User: What surface does this nanobody cover on its target, the exodeoxyribonuclease 7 small subunit from Verrucomicrobiota?
Target: MNVTFEEALSSLEKVVETLETGDIPLAELVKKYEEGLMFLKICENQLKDAELKIQQISQDNTQTTFNGLE
Starting nanobody: QVQLVETGGGLVQAGGSLRLSCAASGNIITIFFTGWFRQAPGKQRELVAAIFRRGSTKYADSVKGRFTISRDNTKGSVYLQMNSLKPEDTAVYYCAAFPFASSGPPGGYWGRGTQVTVSS

Model: It covers a largely hydrophobic helical face, including the target's V16, L19, L26, L29 and Y33, plus a short loop and the acidic E17, E20 and E44. Numbering is sequential along each chain, not an antibody scheme. All structures and outcomes here come from computation, not experiment.

User: Round one mutates the starting nanobody with F33→I and F98→M. What happens?

Model: Both phenylalanines rest on the target's Y33, and F33 also on L29. Predicted binding is essentially unchanged, so the start remains the current lead. I33 meets the target's L19 and L29 while M98 keeps Y33, suggesting that this hydrophobic pair can stand in.

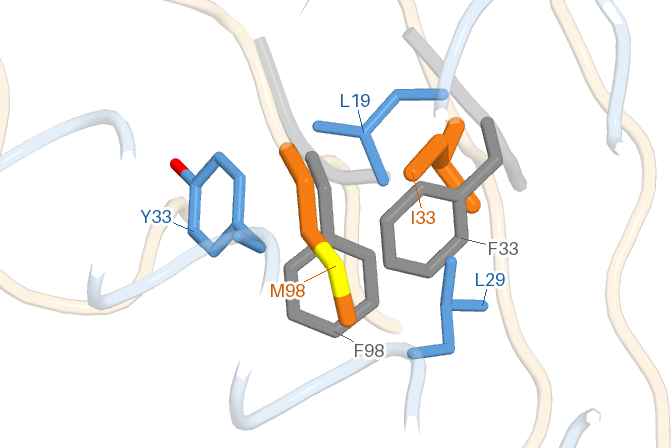
F33→I and F98→M near the target's L19, L29 and Y33, with old side chains gray, new ones orange and target residues blue. Here and below, any dashes link polar atoms that lie close in one sampled model; a bond that most other predictions lack is treated as absent in the text.

User: What about S102→R?

Model: This CDR3 serine touches the target's L40 and hydrogen-bonds to E44. The calculation has no preference, and serine stays. Arginine forms a salt bridge with E44, perhaps worth little more than the hydrogen bond it replaces.

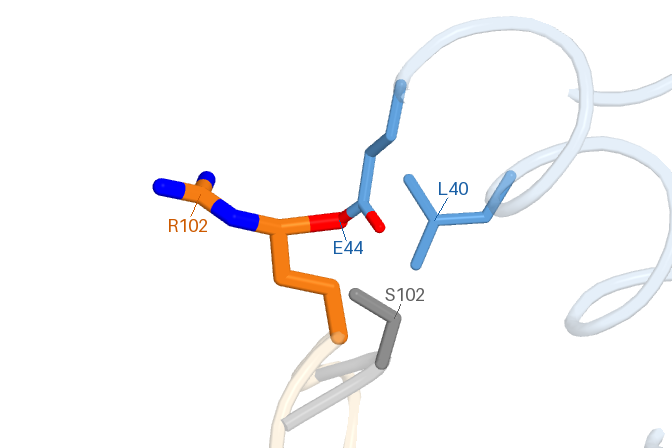
S102→R beside the target's L40 and E44.

User: And F98→E?

Model: F98, in CDR3, lies against the target's Y33. Predicted binding is weaker, and the mutation is dropped. No reliable pose emerges, plausibly because a charge suits this hydrophobic contact poorly.

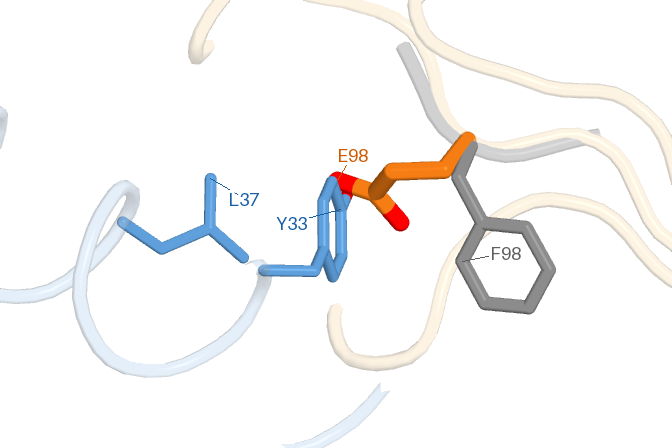
F98→E overlaid on the earlier pose, with the target's Y33 and L37.

User: How does F33→I fare with F98→L?

Model: These again replace the rings against the target's L29 and Y33. The calculation disfavors the pair, leaving the lead intact. The pose is uncertain, but only position 98 differs from round one, so branched leucine may fit there less well than flexible methionine.

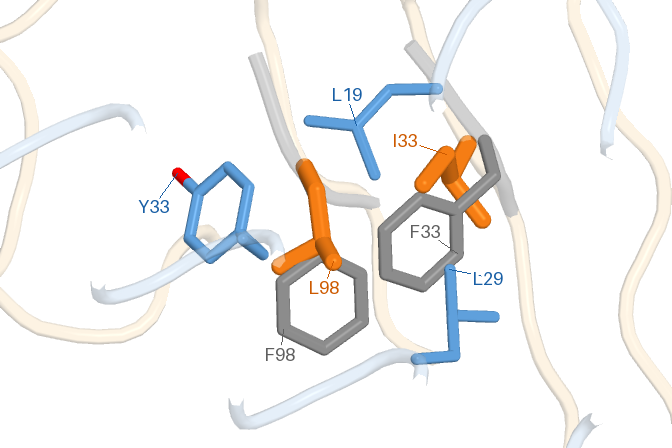
F33→I and F98→L on the earlier pose, with the target's L19, L29 and Y33.

User: What does R54→T do?

Model: R54, in CDR2, forms salt bridges with the target's E17 and E20, hydrogen-bonds to E20's backbone and touches T21. Predicted binding holds about level, and arginine stays. Threonine only grazes E20, so those bridges appear dispensable, though new contacts from the binder's F52 and K58 may compensate.

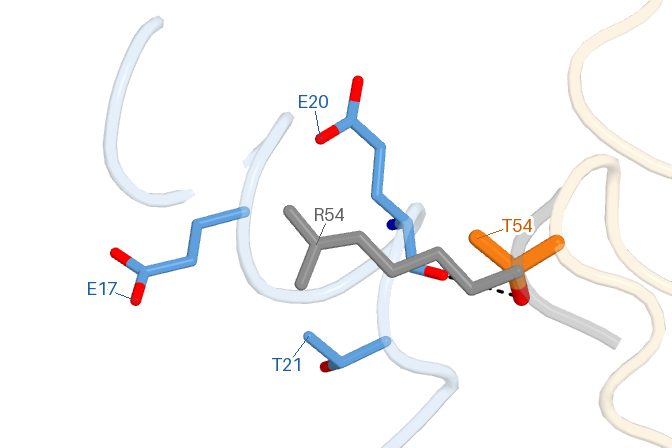
R54→T near the target's E17, E20 and T21.

User: Suppose F33→L comes with K58→I?

Model: F33 in CDR1 covers the target's L29 and Y33, and K58 in CDR2 leans on L26. Predicted binding weakens, so neither is kept. Without a dependable pose, the cost cannot be assigned to either.

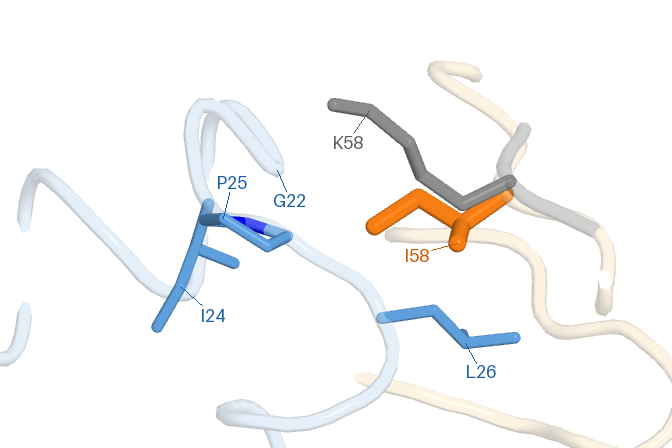
K58→I on the earlier pose, with the target's G22, I24, P25 and L26.

User: And K58→F alone?

Model: This replaces the same lysine beside the target's L26. It is disfavored by the calculation and discarded. No convincing pose results; a ring may fit poorly here, and it cannot hydrogen-bond to the nearby loop backbone as lysine can.

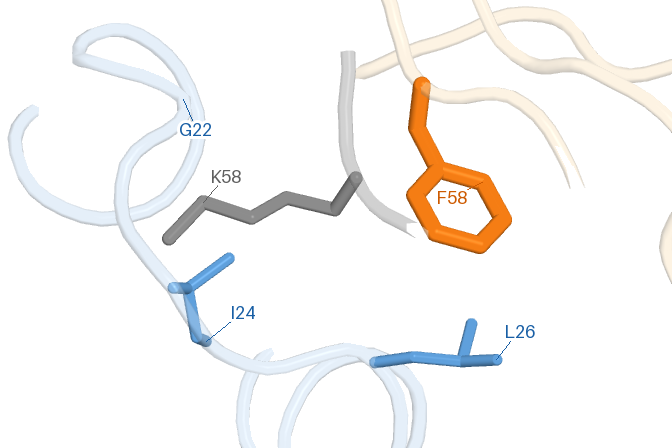
K58→F near the target's G22, I24 and L26.

User: What comes of A101→G?

Model: This CDR3 alanine merely brushes the target's L37 and L40. Predicted binding is much the same, and alanine remains. Glycine is equally peripheral, suggesting that the methyl group contributes little.

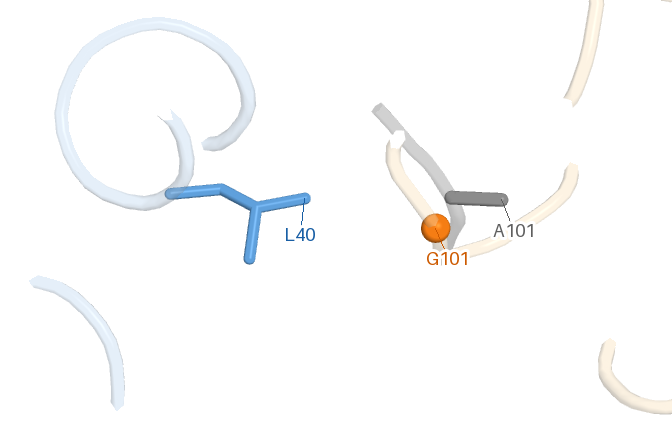
A101→G beside the target's L40.

User: How about F32→R with S103→D?

Model: F32, in CDR1, contacts the target's V16, L19, E20 and Y33, while S103 in CDR3 has no lasting partner. The calculation favors the pair, which becomes the current lead. R32 keeps L19 and forms a salt bridge with E20, and the binder's F100 gains L19 and Y33. D103 has no lasting partner either, so arginine is the likelier cause, though it is not tested alone.

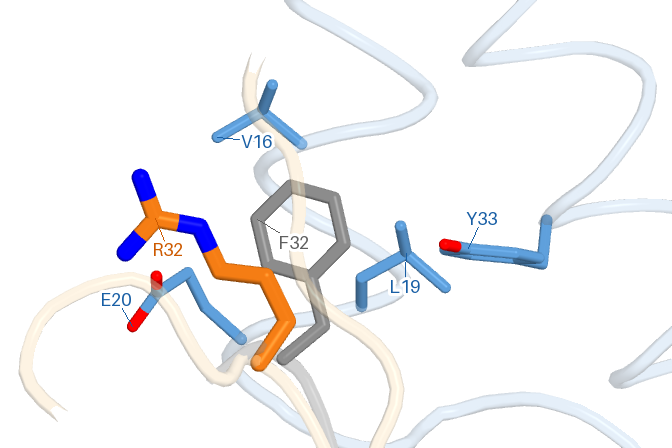
F32→R among the target's V16, L19, E20 and Y33.

User: What follows from F98→L with F100→Y?

Model: F98 meets the target's Y33, and F100 in CDR3 nestles among L12, V15, V16, L19, Y33, G36 and L37. Predicted binding is far weaker, and both are rejected. There is no trustworthy pose. A hydroxyl may be unwelcome in that hydrophobic patch, but L98 is already suspect.

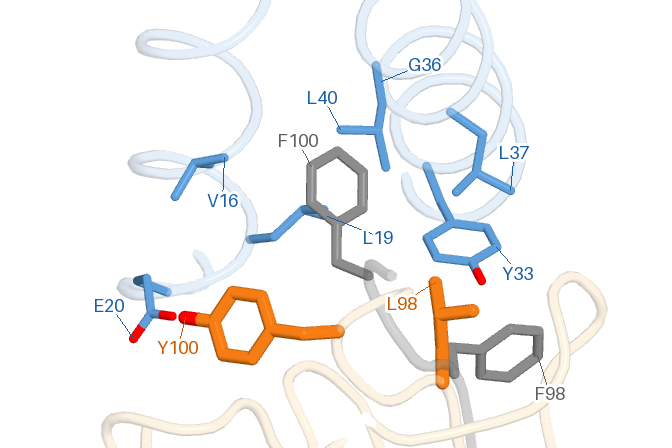
F100→Y and F98→L on the earlier pose, with target residues including V16, L19, Y33 and L37.

User: And Y59→V with P99→D?

Model: Y59 in CDR2 hardly reaches the target's L26, while P99 in CDR3 hydrogen-bonds through its backbone to Y33. Predicted binding is stronger, and both join the current lead. Each position keeps its old contact, while the binder's R32 regains V16 and its P106 adds a backbone hydrogen bond to Y33. Removing proline may let CDR3 settle differently, though neither mutation is isolated.

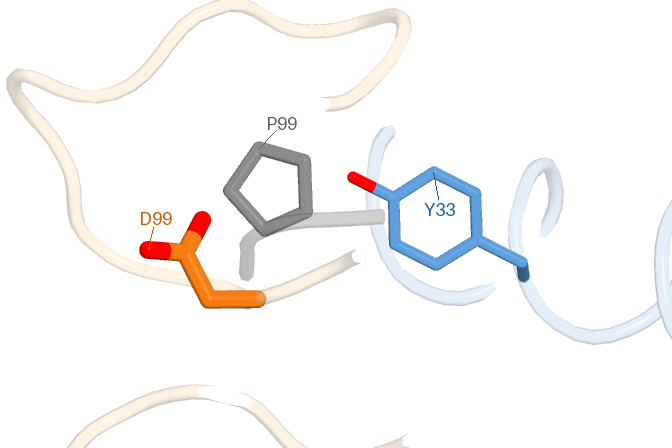
P99→D beside the target's Y33.

User: What does F100→L do?

Model: F100 spans the target's patch from L12, V15 and V16 across to L37. Leucine is favored by the calculation and carried forward. It retains L19, Y33, G36 and L37 while releasing L12, V15 and V16, and the binder's R32 picks up L19. A smaller hydrophobe perhaps sits more comfortably, even with less reach.

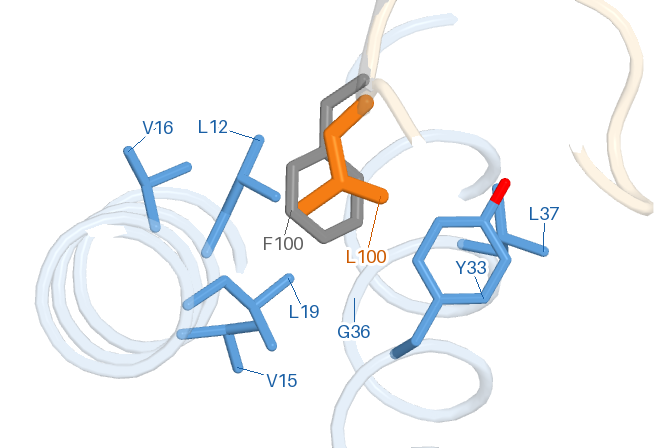
F100→L among the target's L12, V15, V16, L19, Y33, G36 and L37.

User: How do F33→L and D99→L fare together?

Model: F33 now touches the target's L19, L29 and Y33, and D99's backbone bonds to Y33. Predicted binding falls sharply, so the lead stands. No pose is reliable enough to explain why, although both variants carrying L33 are disfavored.

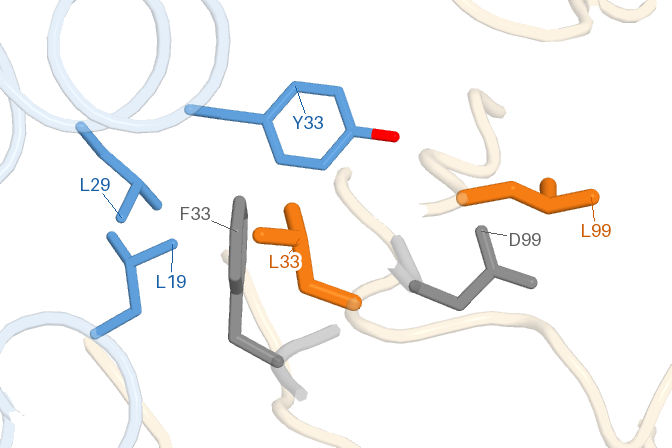
F33→L and D99→L with the target's L19, L29 and Y33.

User: What about V59→Y with A101→R?

Model: V59 skims the target's L26, and A101 skims L40. The calculation finds little difference, and neither is adopted. Both replacements remain marginal, which probably explains the tolerance and hints that position 99 mattered more than 59 in their joint round.

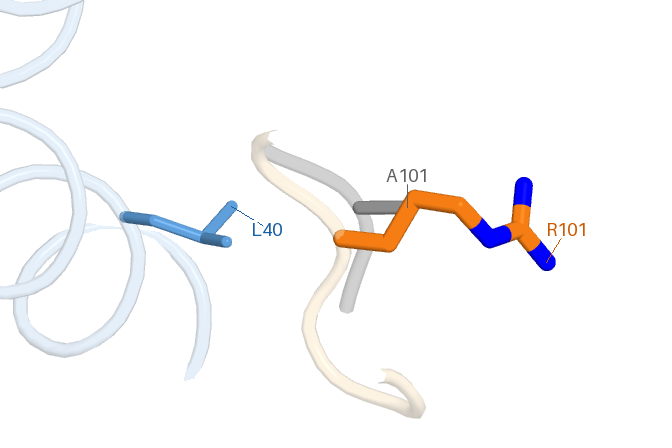
A101→R near the target's L40.

User: And F52→Y with F98→L?

Model: F52, in CDR2, sits against the target's L19, T21, G22 and L29, and F98 against Y33. This pair is strongly disfavored by the calculation and set aside. No credible pose appears. The added hydroxyl might crowd the target's loop, but L98 could be responsible instead.

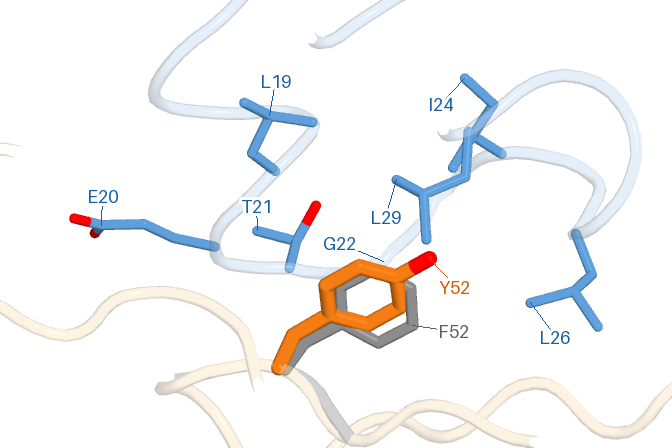
F52→Y on the earlier pose, with target residues including L19, T21, G22 and L29.

User: What happens with R32→W and A50→V?

Model: R32 lies along the target's V16, L19 and E20, forming a salt bridge with E20, while A50 in CDR2 grazes L26 and L29. Predicted binding is much weaker, so neither is retained. W32 adds Y33 but has a hydrogen bond to E20 in place of the bridge, and V50 stays marginal. The binder's F33 loses L19, and its F52 loses T21 and G22. Lost charge and extra bulk may both contribute.

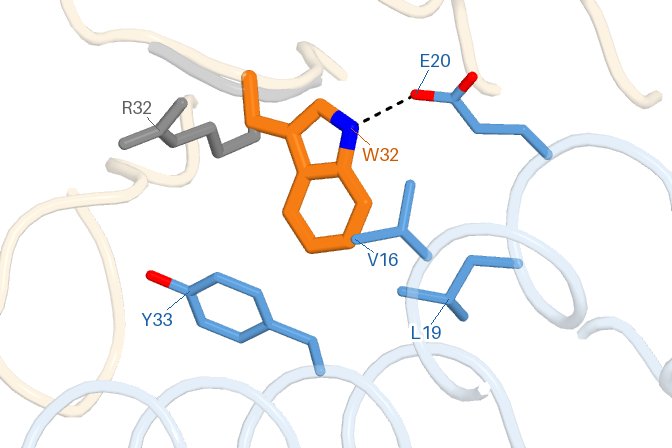
R32→W with the old binder laid onto the new pose, near the target's V16, L19, E20 and Y33.

User: Which design comes out best overall?

Model: The one carrying F32→R, Y59→V, P99→D, F100→L and S103→D. Its predicted binding is far stronger than the start's, with moderate confidence in the modelled interface.
Final nanobody: QVQLVETGGGLVQAGGSLRLSCAASGNIITIRFTGWFRQAPGKQRELVAAIFRRGSTKVADSVKGRFTISRDNTKGSVYLQMNSLKPEDTAVYYCAAFDLASDGPPGGYWGRGTQVTVSS

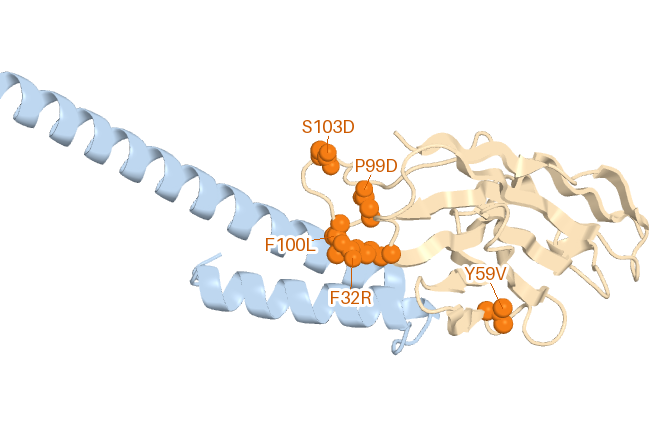
The final complex, with the target pale blue, the binder pale orange and mutated side chains as orange spheres.

User: So what does this target want from a binder?

Model: The predictions favor hydrophobic coverage of the target's L19, L29 and Y33, bordered by positive charge near E20. On the binder, that means phenylalanines at 33, 52 and 98, though I33 with M98 is tolerated, and leucine over phenylalanine at 100. Framework F37 and L47 cover the target's V30, L26 and L29.

The binder's R32 and R53 pair with E20, K58 hydrogen-bonds to the loop backbone, and the backbones of D99 and P106 hydrogen-bond to Y33. Support for R32 and D99 comes only from paired mutations. Binder positions 54, 59, 101 and 102 look more permissive.

The calculations argue against glutamate or leucine at 98 and phenylalanine at 58. L33, I58, L99, Y52, Y100, W32 and V50 also warrant caution, though each appears only in disfavored combinations.